Scientist: A phenylalanine sits in a loop near the end of this target, a DUF6678 family protein from Vibrio, and the starting antibody Fv gathers around its ring.

The target, possibly one domain of the protein: MLSVMNKTKWNELRLKMSELEVHSPKWRTKDIESGHISEWDGDWYYHLELGGFRCIEWVELKTKGSIHHELIRVELQKINLPGNEIKNGFRVYGYIADGQFVDYV

The starting Fv: VH: EVQLVQSGAEVKKPGESLKISCKGSGYDITKKAIGWVRQMPGKGLEWMGIIQALNSQIRYSPSFQGQVTISADKSISTAYLQWSSLKASDTAMYYCARIRFDPDVIVLDIWGQGTMVTVSS VL: DIQMTQSPSTLSASVGDRVTITCRASQSIGNDLAWYQQRPGKAPKLLIYKADELESGVPSRFSGSGSGTEFTLTISSLQPDDFATYYCQHYNILTNTVTFGQGTKVEIK

Predicted complex (target, then binder):
Amino acid sequence: MLSVMNKTKWNELRLKMSELEVHSPKWRTKDIESGHISEWDGDWYYHLELGGFRCIEWVELKTKGSIHHELIRVELQKINLPGNEIKNGFRVYGYIADGQFVDYV
Amino acid sequence: EVQLVQSGAEVKKPGESLKISCKGSGYDITKKAIGWVRQMPGKGLEWMGIIQALNSQIRYSPSFQGQVTISADKSISTAYLQWSSLKASDTAMYYCARIRFDPDVIVLDIWGQGTMVTVSS
Amino acid sequence: DIQMTQSPSTLSASVGDRVTITCRASQSIGNDLAWYQQRPGKAPKLLIYKADELESGVPSRFSGSGSGTEFTLTISSLQPDDFATYYCQHYNILTNTVTFGQGTKVEIK
């Protein structure tokens, strides 16, 4: 697995999503070591950085409807994150398989 | 209005060089990779290779490794396909396509209009 | 590497017909398959991805099904614009290679 994020990019995502307040999307993470997928969480500011960012294989963001999805898309594009649009959300990668290509959101 | 616009048709002689272009508009070309596909007259689609402009990562199909050069200039949102010495067997339609990396699959979601390359003596 | 084989190579049909096209993978590929339409003189167009997901803007008369080694593209009621060649496509993540089927030409009867 190859790291495609750094602490600066993780903090940009964290802070930008937190700034959206009532419009912030819920998120969940996949742990790179255990493969465990967390429950959905709404606290970007305190909870996302618990335990650090190095264990995050990916984080998924959940959107509610087309207007919310477009709002989140616009904000994510400003950061230039390795990730994909998915059904009703987004996935941002902390790691990818060696030699794989990755989209940027 | 996301588009890939390719350079115009080319008529060349064997041994000549050629560089054709694929310009992306309506999106940031560094966000998604660009692939190249050959279609010989009356034949199917053949994968040539892929470039991710952001990091200059390139992968060639084994059939095309060493036969063509794929490149990009991200400052003008353009990908390129080039030959140092054309052969008559290079006569074909050449498409560029935007690659969408879905977590489970890779798809070619936006295609250029094609560039016809004719190589004859 | 993985080979994609389409059948039939050519079929003749009339407007209104139900058309079914088959793509067979030489080994299991899960649902990792896409379908493209190429009208005469035009660039290919993405129709379906992940075997059965319809791309935005594609008419609902197109559908896909299958998993593993056998996949089908179905046109429920053929329209004049559907006379075209159809290709299946797989991406092998282990080798970073795209493979197309050889194509199926749908012709007017």
């Amino acid at each position: 697995m190859l790291s495609v994020m750094n602490k600066t990019k993780w903090n940009e995502l964290r802070l930008k999503m937190s700034e959206l307040e009532v419009h912030s999307p819920k998120w969940r993470t996949k742990d790179i070591e255990s493969g465990h997928i967390s429950e959905w969480d709404g606290d970007w500011y305190y909870h996302l950085e618990l335990g650090g960012f190095r264990c995050i294989e990916w984080v998924e963001l959940k959107t509610k409807g087309s207007i919310h999805h477009e709002l989140i898309r616009v904000e994510l594009q400003k950061i230039n994150l390795p990730g994909n649009e998915i059904k009703n959300g987004f996935r941002v990668y902390g790691y990818i398989a060696d030699g794989q290509f990755v989209d940027y959101v | 209005e996301v588009q890939l616009v390719q350079s115009g048709a080319e008529v060349k002689k064997p041994g000549e060089s050629l560089k054709i272009s694929c310009k992306g508009s309506g999106y940031d070309i560094t966000k998604k990779a660009i692939g190249w596909v050959r279609q010989m007259p009356g034949k199917g689609l053949e994968w040539m290779g892929i470039i991710q402009a952001l990091n200059s990562q390139i992968r060639y199909s084994p059939s095309f490794q060493g036969q063509v050069t794929i490149s990009a200039d991200k400052s003008i949102s353009t990908a390129y396909l080039q030959w140092s010495s054309l052969k008559a067997s290079d006569t074909a339609m050449y498409y560029c396509a935007r690659i969408r990396f879905d977590p489970d699959v890779i798809v070619l979601d936006i295609w250029g209009q094609g560039t016809m390359v004719t190589v004859s003596s | 590497d993985i080979q994609m084989t389409q059948s039939p190579s050519t079929l003749s049909a009339s407007v209104g017909d139900r058309v079914t096209i088959t793509c067979r993978a030489s080994q299991s590929i899960g649902n990792d398959l896409a379908w493209y339409q190429q009208r005469p003189g035009k660039a290919p167009k993405l129709l379906i991805y992940k075997a059965d997901e319809l791309e935005s803007g594609v008419p609902s008369r197109f559908s896909g099904s299958g998993s593993g080694t056998e996949f089908t593209l179905t046109i429920s009621s053929l329209q004049p614009d559907d006379f075209a060649t159809y290709y299946c496509q797989h991406y092998n993540i282990l080798t970073n290679t795209v493979t197309f089927g050889q194509g199926t030409k749908v012709e007017i009867k």

Colleague: That is target F101. I write H: for the heavy chain and L: for the light, numbered sequentially along each; unprefixed residues are the target's. H:I50, H:Q52, H:Q57 and H:R59 lie against F101, H:K32 forms a salt bridge with D103, and H:K31 reaches Q77, N80, Y104 and V105. All structures and binding changes here are computed, not measured.

Scientist: Consider H:I50V, H:L54T, H:I99S and H:R100L together. Worth it?

Colleague: Probably not; binding is predicted to fall, so the starting design remains the baseline. In CDR-H2, H:I50 rests on F101 and H:L54 on Y104, while H:I99 and H:R100 in CDR-H3 only graze D103. Smaller side chains may cover those aromatic rings less well, but the variant has no reliable pose, and the blame cannot be divided.

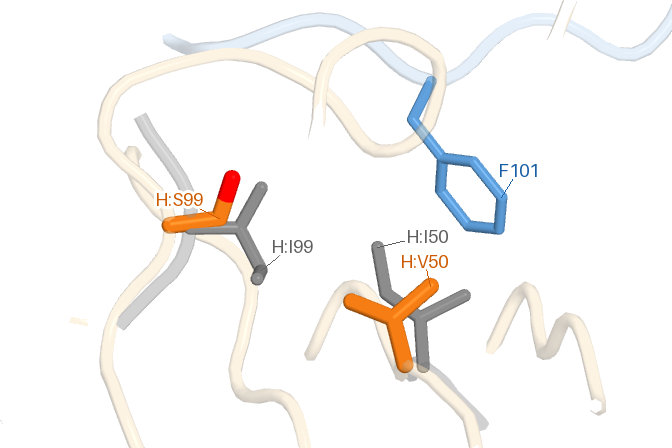
H:I50V and H:I99S near target F101, with the variant laid onto the baseline's pose, old side chains in gray, new ones in orange and target residues in blue. In every panel, a dashed line is a polar contact in that particular model; only those that persist from model to model count as bonds in the text.

Scientist: Briefly, what is the expected effect of H:K31R, H:N55Q, H:Q57M and H:D102F?

Colleague: They are expected to enhance binding, and this becomes the baseline. H:N55 has no steady contact, whereas the longer H:Q55 hydrogen-bonds to the backbone of Q100 and V102 and packs against F101, V102 and Y104. H:R31 keeps the lysine's hydrogen bonds but stops packing on V105. H:M57 trades a hydrogen bond to G99 for packing there, and H:F102 gives up a faint touch on N84. The glutamine's reach is a plausible cause, though this step does not isolate it.

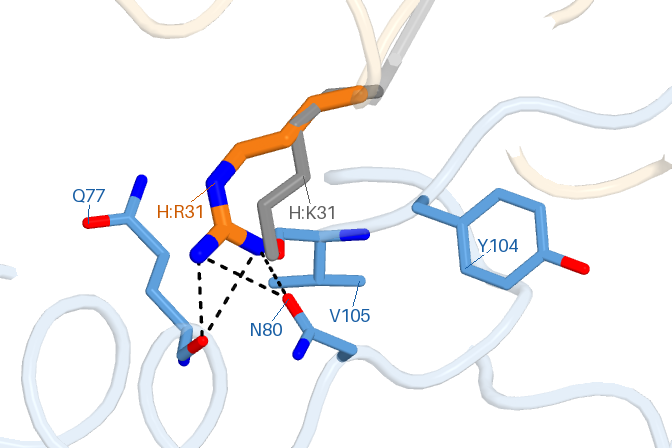
H:K31R with target Q77, N80, Y104 and V105.

Scientist: Judge H:R59Y: does binding drop?

Colleague: Yes, it is predicted to drop, so H:R59 stays. Both side chains pack on F101 from CDR-H2, so the contacts don't explain the loss. Perhaps the flexible, charged arginine suits this spot better than a rigid ring.

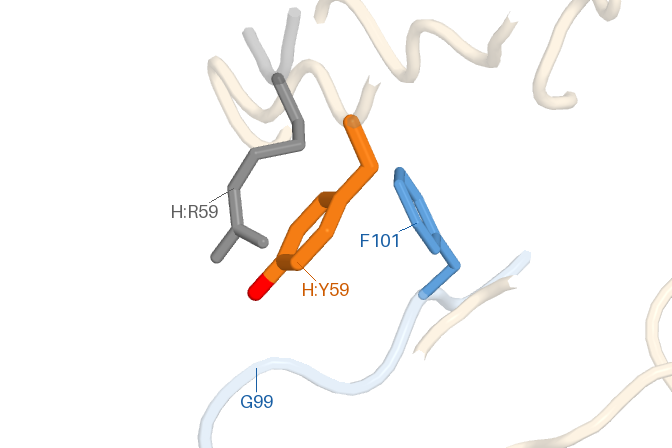
H:R59Y with target G99 and F101.

Scientist: Is L:N96S harmful or helpful?

Colleague: Neither, going by the prediction, and the baseline keeps L:N96. This CDR-L3 residue lies against F101 as either asparagine or serine, suggesting that either small polar side chain will do.

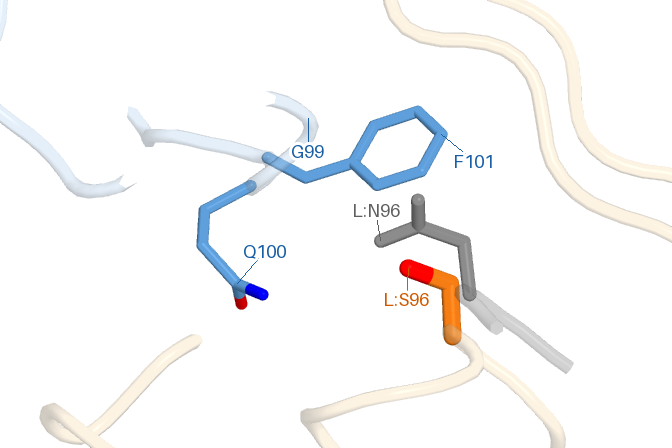
L:N96S with target G99, Q100 and F101.

Scientist: Suppose someone swaps in H:M57E and H:R59Y. Is that an upgrade?

Colleague: No, a large predicted downgrade, and neither is kept. H:M57 covers G99 and F101, and H:R59 adjoins F101; the variant cannot be placed with confidence. The tyrosine alone costs less, so the glutamate probably adds harm, perhaps by putting a negative charge against a ring and backbone carbonyls.

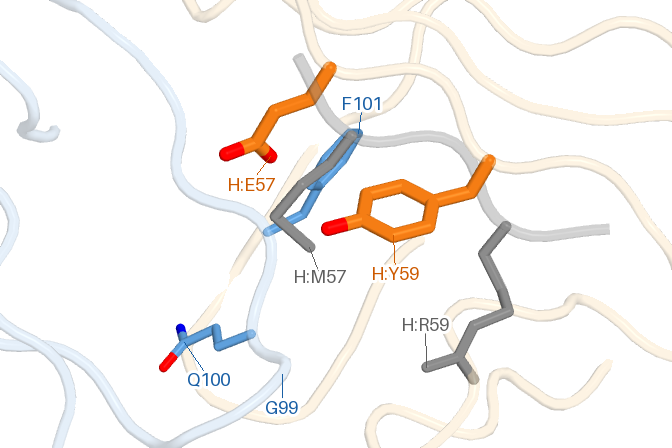
H:M57E and H:R59Y with target G99, Q100 and F101.

Scientist: What about H:V107P? Is that worth making?

Colleague: Probably, yes. A gain in binding is predicted, and it joins the baseline. Neither valine nor proline at this CDR-H3 position touches the target steadily. Proline restricts the backbone, so it may hold the loop in a useful shape, but that is an inference.

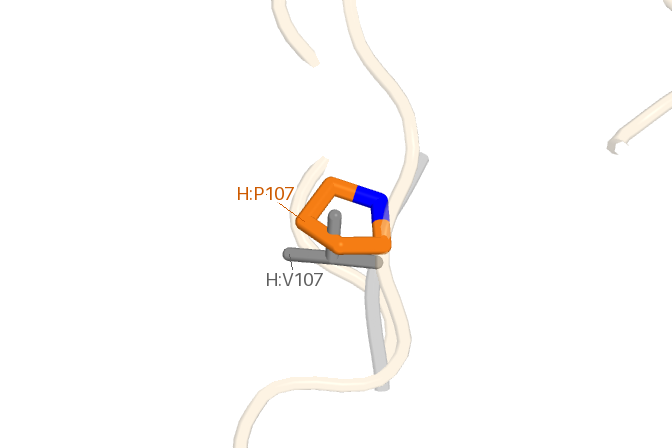
H:V107P, with no target residue close enough to be drawn.

Scientist: In short, what should H:Q52V with H:F101R do to binding?

Colleague: They are expected to diminish it greatly, so the baseline stands. H:Q52 packs on F101 and Y104 and hydrogen-bonds to the V102 backbone. The antibody's own H:F101 packs on target F101 and D103, while its backbone bonds to N84 and D103. No trustworthy pose emerges for the variant. Valine cannot make the glutamine's hydrogen bond, and arginine replaces a ring with a charge; either could matter.

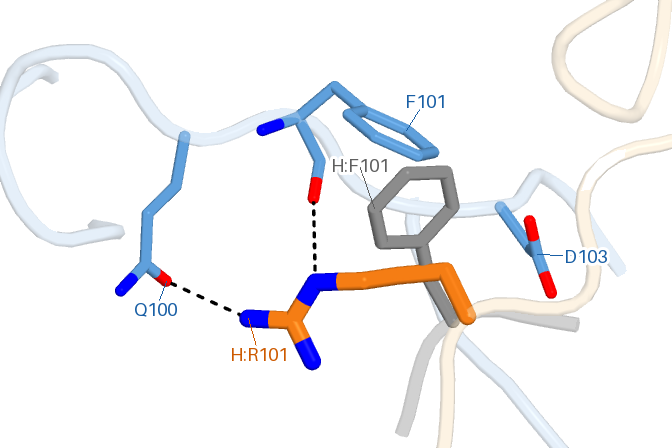
H:F101R with target Q100, F101 and D103.

Scientist: Take H:I50V, H:F101V, H:P103I and L:I93L. Does binding fall?

Colleague: Yes, steeply in the prediction, and none is carried forward. H:V101 retains the backbone hydrogen bonds but no longer reaches target F101, and L:L93 loses the isoleucine's contact with Q100. H:V50 still meets F101, while H:I103, like the proline, only skims the target. Thinner packing around Q100 and F101 is a reasonable guess, though removing the proline may also loosen CDR-H3.

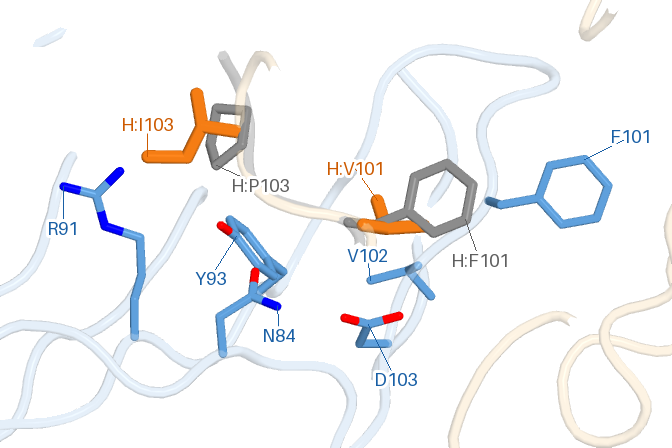
H:F101V and H:P103I with target N84, R91, Y93, F101, V102 and D103.

Scientist: Do H:R31T, H:L54F and H:R59Y help or harm?

Colleague: They appear very harmful to predicted binding, so the baseline is unchanged. H:R31 in CDR-H1 bonds to Q77, N80, Y104 and V105, H:L54 leans on Y104, and H:R59 on F101. The variant's pose is too uncertain to read. Threonine may be too short to span that pocket and phenylalanine too bulky beside Y104, on top of a tyrosine that is already unfavorable alone.

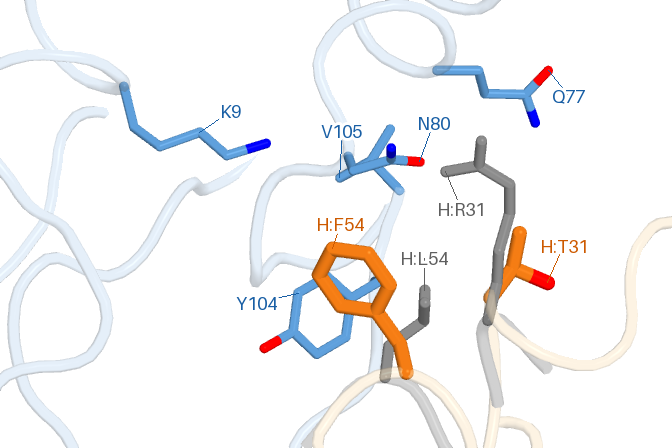
H:R31T and H:L54F, laid onto the baseline's pose, with target K9, Q77, N80, Y104 and V105.

Scientist: Would H:R31H by itself be an upgrade?

Colleague: No, it is modelled as more of a wash, and H:R31 stays. Histidine loses Q77 but keeps the hydrogen bonds to N80, Y104 and V105, and packs on N80 and Y104. The bond to Y104 runs backbone to backbone, so it needs no particular side chain. Reaching Q77 seems dispensable when the rest holds.

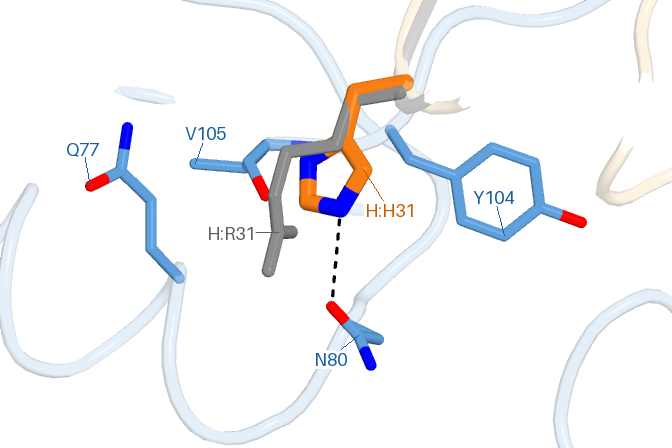
H:R31H with target Q77, N80, Y104 and V105.

Scientist: Are H:Q52E, H:Q55N, L:Y91I and L:I93T worth trying together?

Colleague: Probably not; binding is predicted to fall sharply, and the baseline stays. The shorter H:N55 loses the backbone hydrogen bonds to Q100 and V102. L:T93 only brushes Q100, where isoleucine packs, and L:I91 loses a faint touch on F101. H:E52 keeps the glutamine's contacts but brings a negative charge near D103. Elsewhere, H:K32 swaps its D103 salt bridge for a bond to the Y104 backbone, H:F101 lets go of N84, and H:F102 gains packing on G83 and Y93. The lost polar contacts may outweigh those gains.

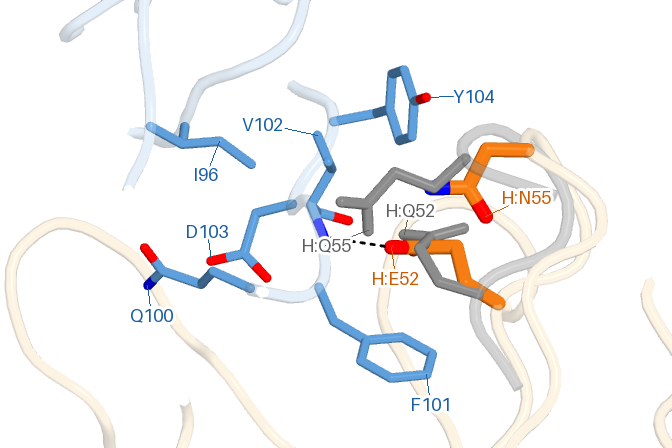
H:Q52E and H:Q55N with target I96, Q100, F101, V102, D103 and Y104.

Scientist: What effect do you expect from H:M57Q, H:R100G, H:D109N and L:I93V?

Colleague: Much weaker predicted binding, so all are dropped. H:Q57 stays on F101 and hydrogen-bonds to the G99 backbone, but L:V93 falls away from Q100. H:G100 grazes D103 as the arginine does, and position H:109 has no steady contact either way. H:F101 loses its bond to N84 while H:F102 picks up Y93. Glycine might make CDR-H3 too floppy, but no single mutation can be blamed.

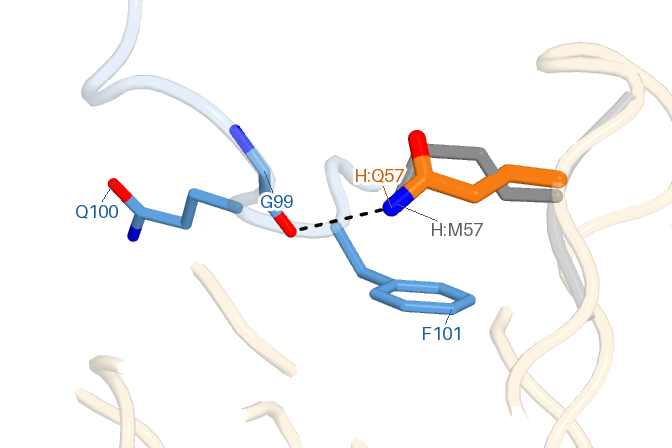
H:M57Q with target G99, Q100 and F101.

Scientist: Judge H:I29L with H:V105A: does binding drop?

Colleague: No, it is predicted to climb, and both enter the baseline. Neither position, in CDR-H1 and CDR-H3 respectively, contacts the target steadily before or after. Any benefit is presumably indirect, perhaps in how the loops settle.

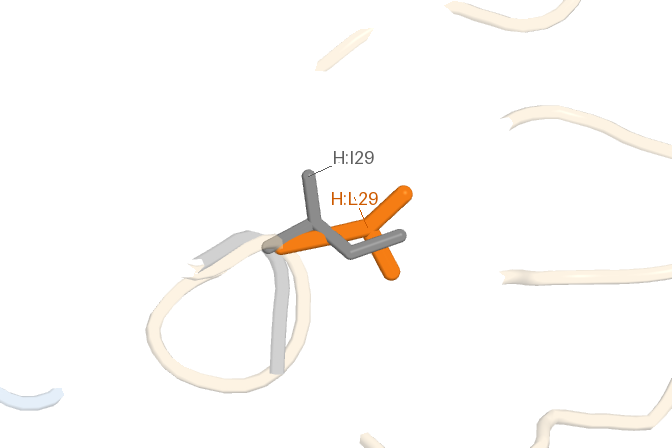
H:I29L, with no target residue near enough to be drawn.

Scientist: Is H:A33L helpful or harmful?

Colleague: Harmful, according to the prediction, so H:A33 stays. This CDR-H1 alanine lightly touches F101 and D103. Leucine packs on F101, and L:I93 gains a backbone hydrogen bond to Q100, so the contacts alone would suggest a benefit. The larger side chain may crowd a space that is already well filled.

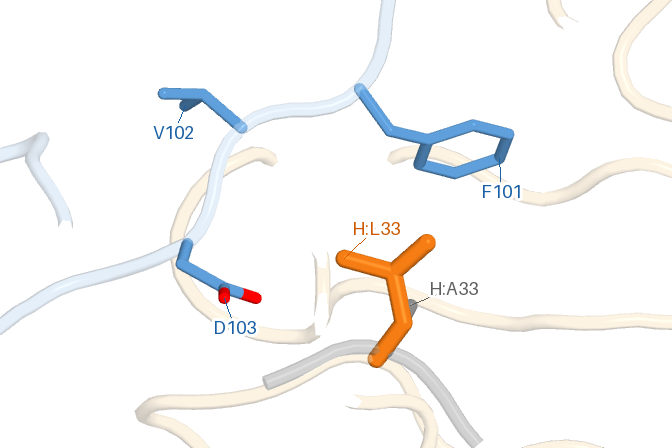
H:A33L with target F101, V102 and D103.

Scientist: Suppose H:M57Q, H:I99F and H:R100N go in. An upgrade?

Colleague: Yes, a predicted upgrade, and this becomes the baseline. H:Q57 exchanges packing on G99 for a hydrogen bond to its backbone and stays on F101. H:F99 and H:N100 only graze D103, like their predecessors. H:R59 also bonds to G99, and H:F102 settles on N84 and Y93. Against that, H:Q52 loses its bond to V102, L:N96 its bond to G99, and H:F101 its packing on D103. H:M57Q appears in a losing step too, so the credit belongs to the combination.

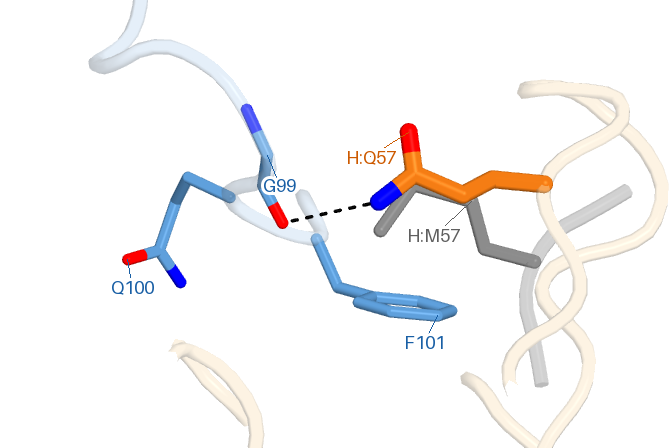
H:M57Q with target G99, Q100 and F101.

Scientist: Which design comes out best overall?

Colleague: That one, with a confident modelled interface and far better predicted binding than the start. It carries H:I29L, H:K31R, H:N55Q, H:I99F, H:R100N, H:D102F, H:V105A and H:V107P, with H:57 back at glutamine.

The final Fv: VH: EVQLVQSGAEVKKPGESLKISCKGSGYDLTRKAIGWVRQMPGKGLEWMGIIQALQSQIRYSPSFQGQVTISADKSISTAYLQWSSLKASDTAMYYCARFNFFPDAIPLDIWGQGTMVTVSS VL: DIQMTQSPSTLSASVGDRVTITCRASQSIGNDLAWYQQRPGKAPKLLIYKADELESGVPSRFSGSGSGTEFTLTISSLQPDDFATYYCQHYNILTNTVTFGQGTKVEIK

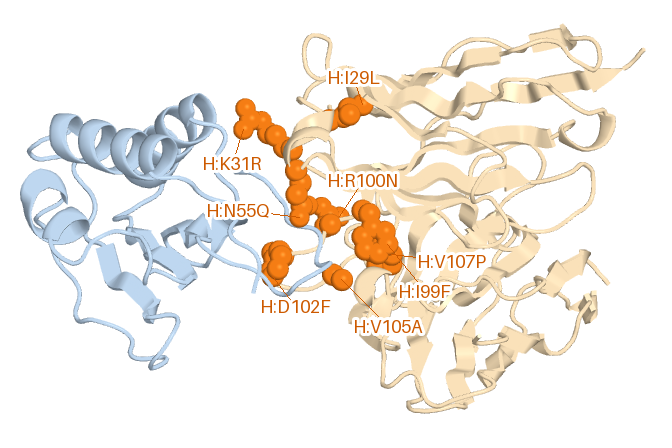
The whole final complex, with the target in pale blue, the binder in pale orange and side chains that differ from the start as orange spheres.

Scientist: So what does this target want from a binder?

Colleague: The predictions favor a snug enclosure for target F101, with hydrophobic H:I50 and aromatic H:F101, the long side chains of H:Q52 and H:R59, and a small residue at H:33. They favor neutral hydrogen-bond donors along the backbone from G99 to V102, notably H:Q55 and H:Q57, although methionine also serves at H:57. H:K32 pairs with D103, H:L54 covers Y104, and arginine or histidine at H:31 bonds to the target's last residues. Away from the interface, H:P107 and the pairing of H:L29 with H:A105 are favored too.

They disfavor tyrosine at H:59 and leucine at H:33. With less certainty, since these mutations come in groups, they argue against acids at H:52 or H:57, shortening H:Q55, and replacing H:I50, H:L54, H:F101 or L:I93.